Substitutions in an antibody Fv against a cupin protein

The target is a quercetin dioxygenase-like cupin family protein from Inhella.

Target sequence: MITNANQSSWALQTRQVVNHRVHQAQTLAVQSGRLWLTGAGRLDAPAQDFVLERGQTLRLEPGQSVLIEALQPSDFLLAESL

Starting Fv, numbered sequentially along each chain: VH: EVQLQQSGPELVKPGASVKMSCKASGYTFTEQFMHWVKQKPGQGLEWIGYIFPLADNAKYNEKFKGKATLTSDKSSSTAYMELSSLTSEDSAVYYCARDAYLDYWGQGTLVTVSA VL: DIVMTQSPATLSVTPGDRVSLSCRASQSIGDYLHWYRQKSHESPRLLIKYASTRVSGIPSRFSGSGSGSDFTLSINSVEPEDVGVYYCQNDYGYVLTFGSGTKLEIK

Predicted complex (target, then binder):
């Protein structure tokens, strides 16, 4: 993980998992590889999951917890949303 | 409607620098990658690199490191590319293209380096 | 870098012909391949994403097939408006690379 102001860079190997708690609005941006994201479910809704390919982004909201799994060697950014 | 409007053509001397722009509209500029592509007259396409404006994160094709510099201005939704130390090999049309599958392209900026 | 090899370099056809354009990657890239058409004096336009998925607004006469390292763009009945240069593009590697293009002409 490499961190600059308002952003962090991540590199995960295949099957590595990160549990990420979102403290402020962020955008996840896939630079290379493929990620599987799973959010926590609620009593009245199932957990949502997403597969993100290179060049795809996902907005993350404060209070979310997401599991981020690399389906292949992957690089991504977490950047504060405006 | 997504639109990418590029700056006008440039005629420049060898050894100079040029900075061109790509103004985006119709989507959230800061949250999408912006790619740059070179096309010499009558030739194919060559990827230069990209910038992710939200993070000011740029990545380059090794061939263009030291030649191209990618920046952006989030407040004006504008991506920039500066080309330095121009030679006749830099004479080309330069495109910006929005990421994912390069689904939207600007109209191109023609750069002509006079011999 | 992944080298993309397109053939033929030029293809001269009569309207109504069925044509196939070839693209070969120097290594397996799964289905991470896109096809573009560039008409004279225009920007490239995305036709097919992920080897076989036609982009909205692209006529059904265009189709893509293949996976791994060998890919084909097919036009089942060429129309005069299809004249242009067709490029394939690798989207698997860190560096995006394009083929040299196939020029489609009407005889």

All structures and binding effects described here are computed predictions, not measurements.

1. Q: What does VH N57H + VH A58T + VL V95A do to the starting design, the first parent sequence? A: Predicted binding is weaker. VH N57, in CDR-H2, hydrogen-bonds to target Q31 and lies against target L77, while the other two positions make no lasting contact. Histidine may fit that site poorly, but the candidate cannot be placed reliably and no substitution is isolated.

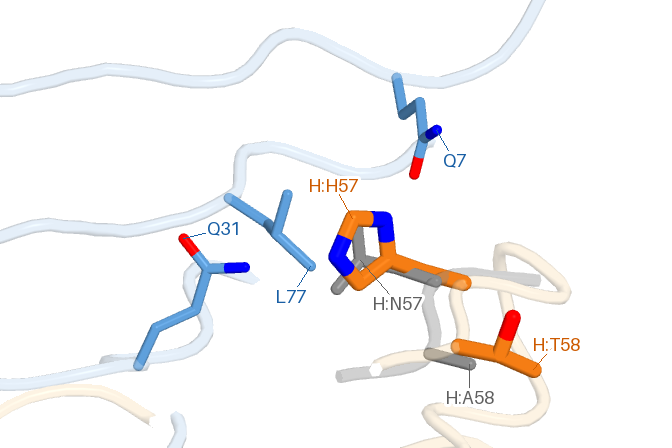
VH N57H + VH A58T near target Q7, Q31 and L77, with old side chains gray, new ones orange and target residues blue. In every panel, a dashed line is a polar contact in that particular model; only those that persist from model to model count as bonds in the text.

2. Q: How does VH F33Y, in CDR-H1, fare? A: It is disfavored by the calculation. The phenylalanine rests on target A29, V30, Q31 and G55. The candidate's placement is uncertain, but a plausible inference is that this snug patch cannot accommodate an added polar hydroxyl.

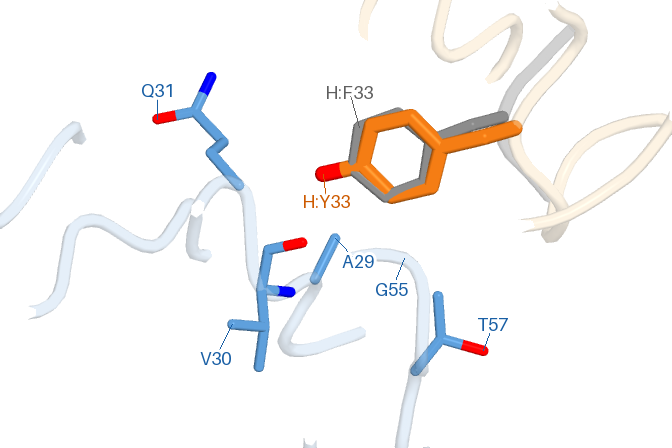
VH F33Y with target A29, V30, Q31, G55 and T57.

3. Q: What follows from VH F52I + VH D99Y + VL Y92F? A: The set is predicted to impair binding severely, and yields no trustworthy complex. VH F52 covers target A29, T57 and L77, VH D99 forms a salt bridge with target R54, and VL Y92 only grazes target Q72. Losing either the broad ring or the charge could be responsible.

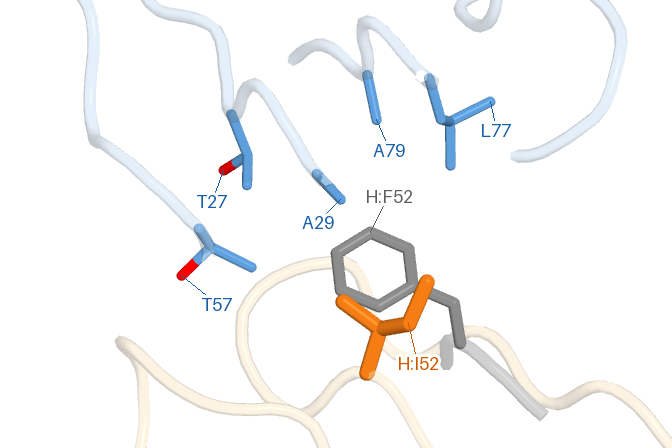
VH F52I with target T27, A29, T57, L77 and A79.

4. Q: What is the effect of VH A100D, in CDR-H3? A: It is expected to hurt. The alanine just brushes target G55, and the candidate has no dependable docking. Aspartate may be costly to bury here, or may be repelled by nearby target E53.

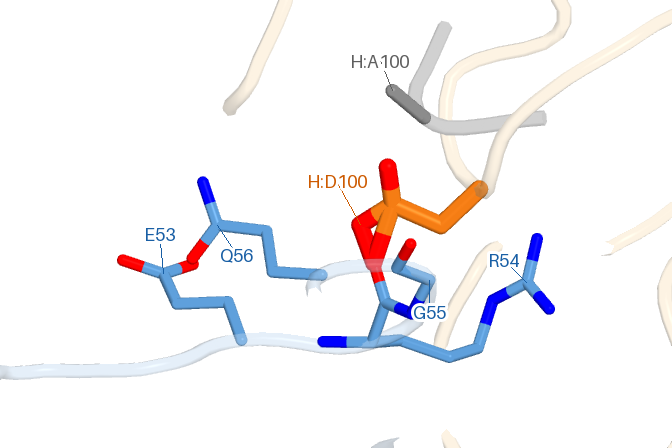
VH A100D with target E53, R54, G55 and Q56.

5. Q: And VH Y101R, next along that loop? A: Predicted binding is stronger, so this becomes the parent sequence. The tyrosine skims target Q56, whereas arginine hydrogen-bonds to the backbone of target R54. VH A100 also settles against R54, and the backbones of VL G93 and Y94 hydrogen-bond to it. A closer fit around R54 may explain the gain.

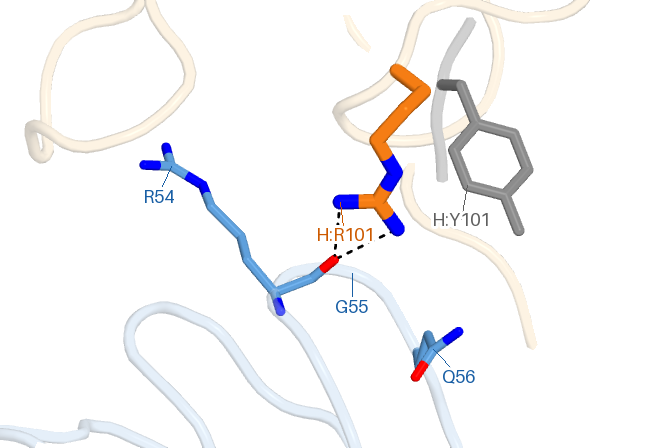
VH Y101R with target R54, G55 and Q56.

6. Q: What happens with VH T30V, in CDR-H1? A: Predicted binding is essentially unchanged, and the parent sequence stays. Threonine leans on target L82, while the similarly sized valine keeps no lasting contact. That contact seems to contribute little.

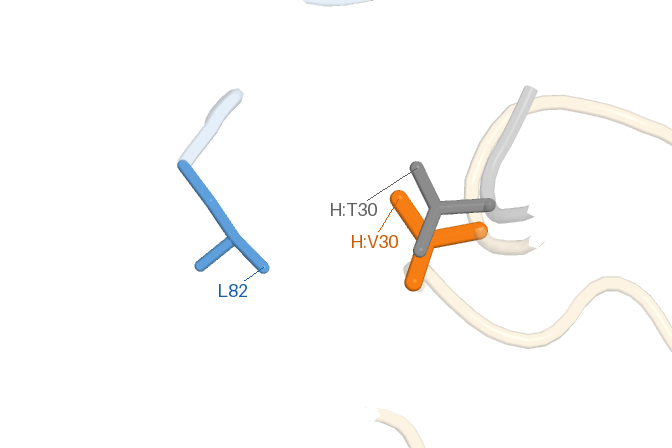
VH T30V with target L82.

7. Q: How does VH N57L + VL Y50S compare? A: The pair is strongly disfavored by the calculation, with no reliable binding geometry. Leucine cannot reproduce asparagine's hydrogen bond to target Q31, and serine removes a CDR-L2 ring at the fringe of target E53. Either loss may matter.

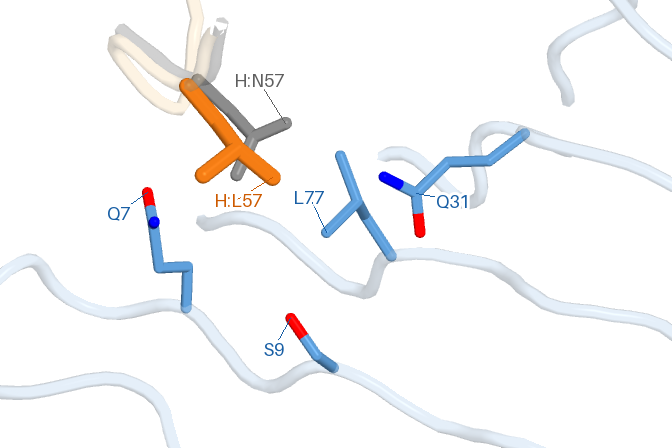
VH N57L with target Q7, S9, Q31 and L77.

8. Q: What about VH L54F + VL G93L? A: Predicted binding is much weaker. VH L54 nestles among target T27, A79, E80, S81 and L82, and the backbone of VL G93 hydrogen-bonds to target R54. Extra bulk could crowd either site, though the candidate's position is too uncertain to tell.

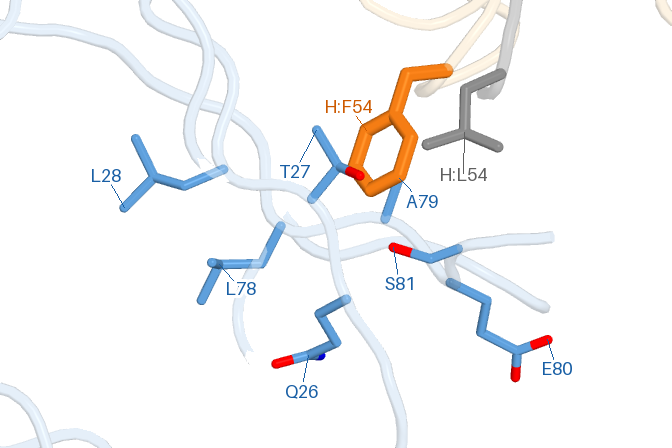
VH L54F, laid onto the earlier design's pose, with target Q26, T27, L28, L78, A79, E80 and S81.

9. Q: What comes of VH A100P + VL Y32A? A: The pair is predicted to improve binding and is carried forward. VH residue 100 shifts its contact from target R54 to Q56, and VH D99 regains its salt bridge with R54 and meets target G55. Proline may brace CDR-H3, though its share is not isolated. VL A32 gives up tyrosine's hydrogen bond to target E53 and only grazes Q72. VH T30, E31 and L54 also lose contact with target L82, T57 and A79, respectively.

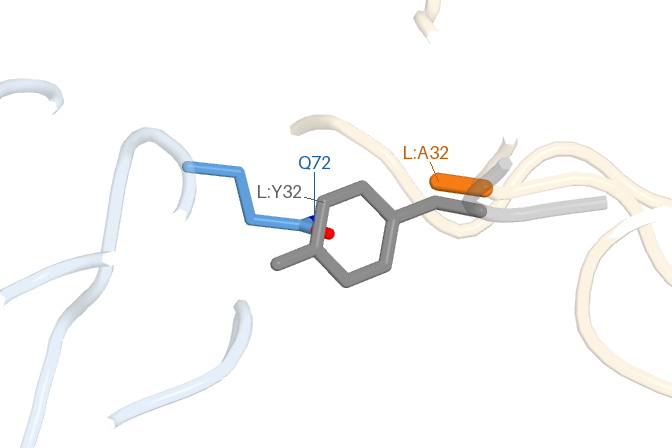
VL Y32A near target Q72, with the old binder laid onto the new pose.

10. Q: How is VH N57D + VH R101Y + VL A32Y judged? A: It is favored by the calculation and becomes the parent sequence. VH D57 keeps the hydrogen bond to target Q31 and adds contact with L77. Restored VL Y32 hydrogen-bonds to target E53 and Q72, and VH E31 recovers bonds to target T27 and T57. These gains seem to outweigh the losses: the salt bridge VH R101 had by now formed with target E53, and contacts from VH Y50 to target Q31 and VH F52 to target L77.

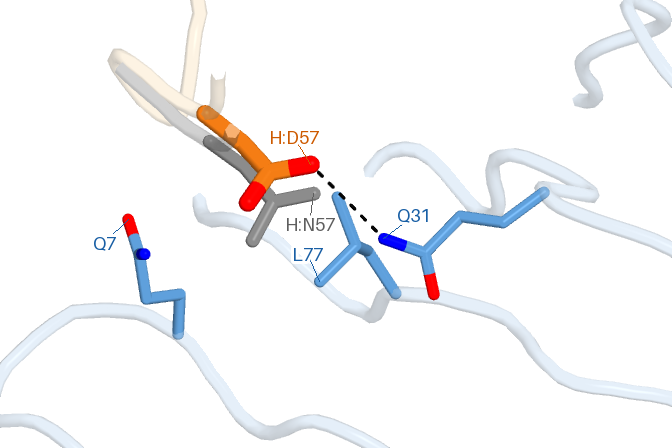
VH N57D with target Q7, Q31 and L77.

11. Q: Where does VH E31D + VH K59N + VL Y50W lead? A: It is expected to hurt considerably. VH D31 keeps the salt bridge to target R59 and the backbone bond to T57, but loses T27, perhaps because it is shorter. VL W50 still lies against target E53 but lacks tyrosine's hydrogen bond to Q56. VH N59 drops a faint contact with target Q31. VL Y32 newly meets target R34, apparently without compensating.

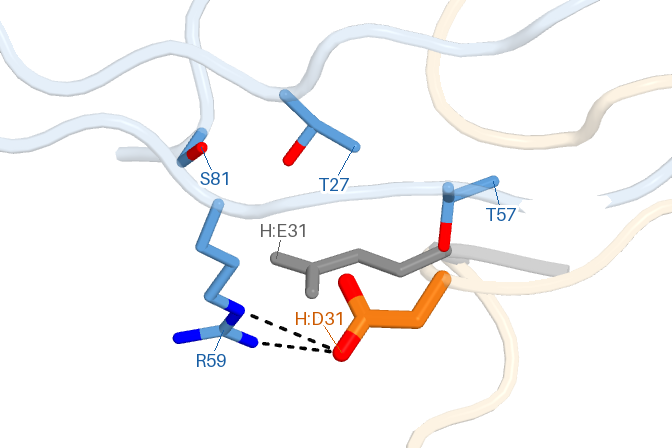
VH E31D with target T27, T57, R59 and S81.

12. Q: What does VH Y101N + VL Y92Q + VL V95P do? A: The set is expected to help, and all three are kept. None of the new residues holds a target contact, so the effect looks indirect, perhaps through proline shaping CDR-L3. VL D91 and Y94 close in on target R54. VL Y94 also hydrogen-bonds to the backbone of target Q31 and leaves target S32 and D75, while VL Y32 loses its bond to target Q72.

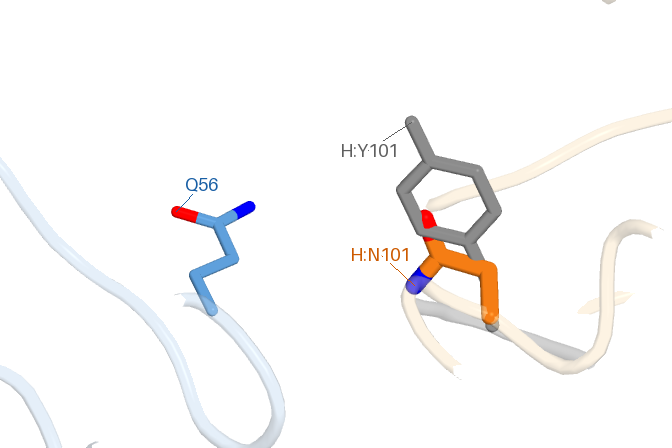
VH Y101N with target Q56.

13. Q: What does VL Y32A, in CDR-L1, do alone? A: The calculation finds little difference, and tyrosine is retained. Alanine loses both the hydrogen bond and the ring contact with target E53, but VL D31 gains a salt bridge with target R34, which may offset them. This hints that proline drove the gain in candidate 9, although the background differs.

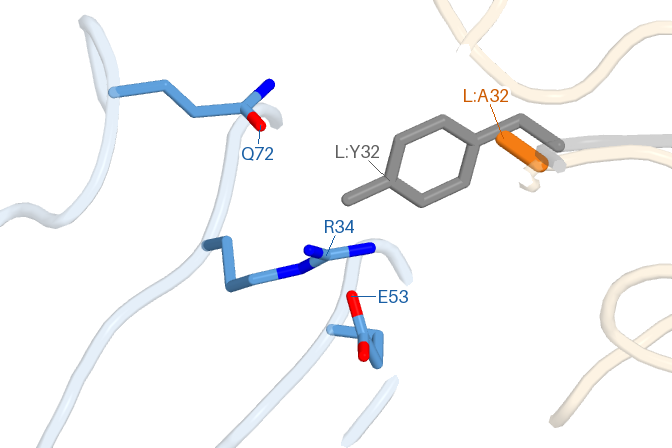
VL Y32A with target R34, E53 and Q72.

14. Q: What is the result of VH F52W + VL Y50A? A: The pair is predicted to impair binding. Tryptophan keeps target A29 and trades T57 for T27, L77 and A79, and VH Y50 bonds to target Q31. However, VH E31 loses target T27, VH A55 loses its backbone bond to target Q7, and VL A50 no longer reaches target E53. The larger ring may displace its neighbors, or the missing tyrosine may be the cost.

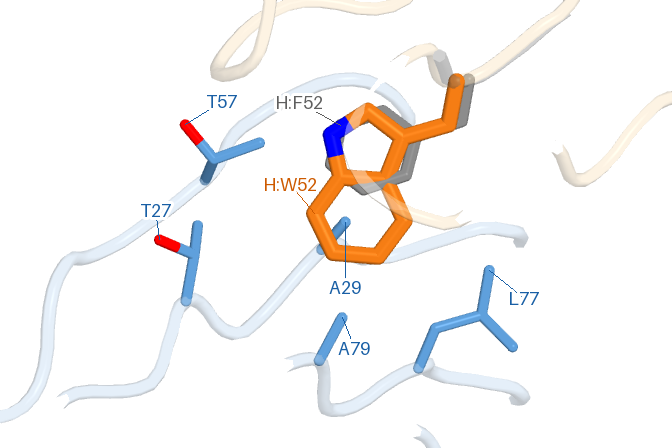
VH F52W with target T27, A29, T57, L77 and A79.

15. Q: How does VH D57S + VH D99E perform? A: Predicted binding is weaker. VH E99 preserves the salt bridge to target R54 and the contact with G55, but VH S57 scarcely reaches target Q31 and L77. Elsewhere, VH F33 gains target T57 and VH L54 loses target T27. The missing Q31 hydrogen bond is the likelier cause, though this is not isolated.

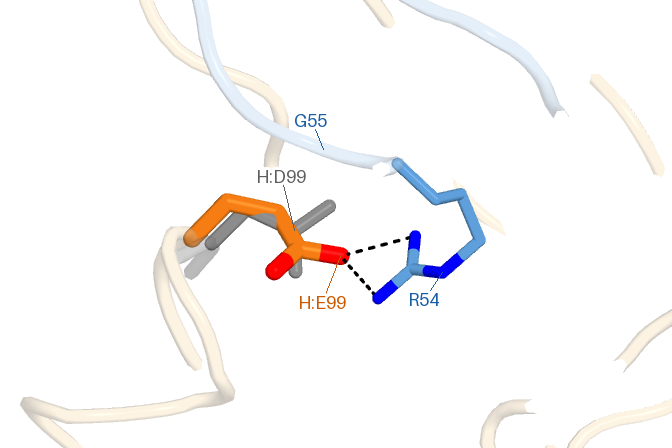
VH D99E with target R54 and G55.

16. Q: What is the outcome of VH Q32H + VH F33H? A: The calculation strongly disfavors it and finds no convincing complex. VH Q32 only skirts target G55 and T57, whereas VH F33 covers target A29, V30, Q31 and G55. Together with candidate 2, this suggests that the patch prefers a nonpolar ring, though VH Q32H may contribute.

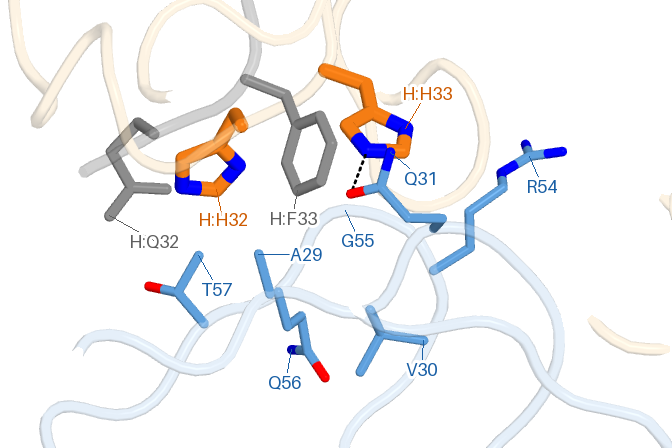
VH Q32H + VH F33H with target A29, V30, Q31, R54, G55, Q56 and T57.

The best design is candidate 12, with a confidently modelled interface and predicted binding far stronger than at the start. It carries VH N57D + VH A100P + VH Y101N + VL Y92Q + VL V95P.

Final Fv: VH: EVQLQQSGPELVKPGASVKMSCKASGYTFTEQFMHWVKQKPGQGLEWIGYIFPLADDAKYNEKFKGKATLTSDKSSSTAYMELSSLTSEDSAVYYCARDPNLDYWGQGTLVTVSA VL: DIVMTQSPATLSVTPGDRVSLSCRASQSIGDYLHWYRQKSHESPRLLIKYASTRVSGIPSRFSGSGSGSDFTLSINSVEPEDVGVYYCQNDQGYPLTFGSGTKLEIK

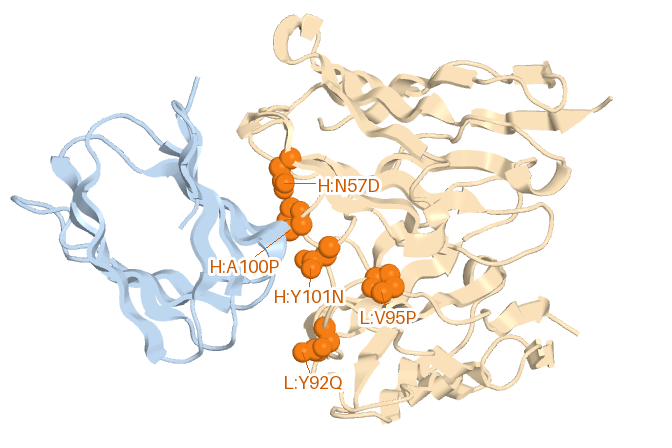
The final complex, with the target pale blue, the binder pale orange and side chains that differ from the start as orange spheres.

On the target's strands, the predictions favor phenylalanine at VH 33 and 52 over target A29 and its neighbors, and leucine at VH 54 between target T27 and A79. They favor a long acidic side chain at VH 31, spanning target T27 and R59, and aspartate or asparagine at VH 57 to hydrogen-bond with target Q31. Target R54 is best served by the acids VH D99 and VL D91, with VL Y94 and L96 alongside. Beside target E53, VL Y50 appears worth keeping, while VL Y32 is replaceable. Prolines at VH 100 and VL 95 both arrive in favored candidates.

The clearest things to avoid, each tested alone, are a hydroxyl on the VH 33 ring and aspartate at VH 100. Larger side chains at VH 52, VH 54 and VL 93, a shorter acid at VH 31, and loss of the VH 99 charge are also disfavored, but only on the evidence of combined substitutions.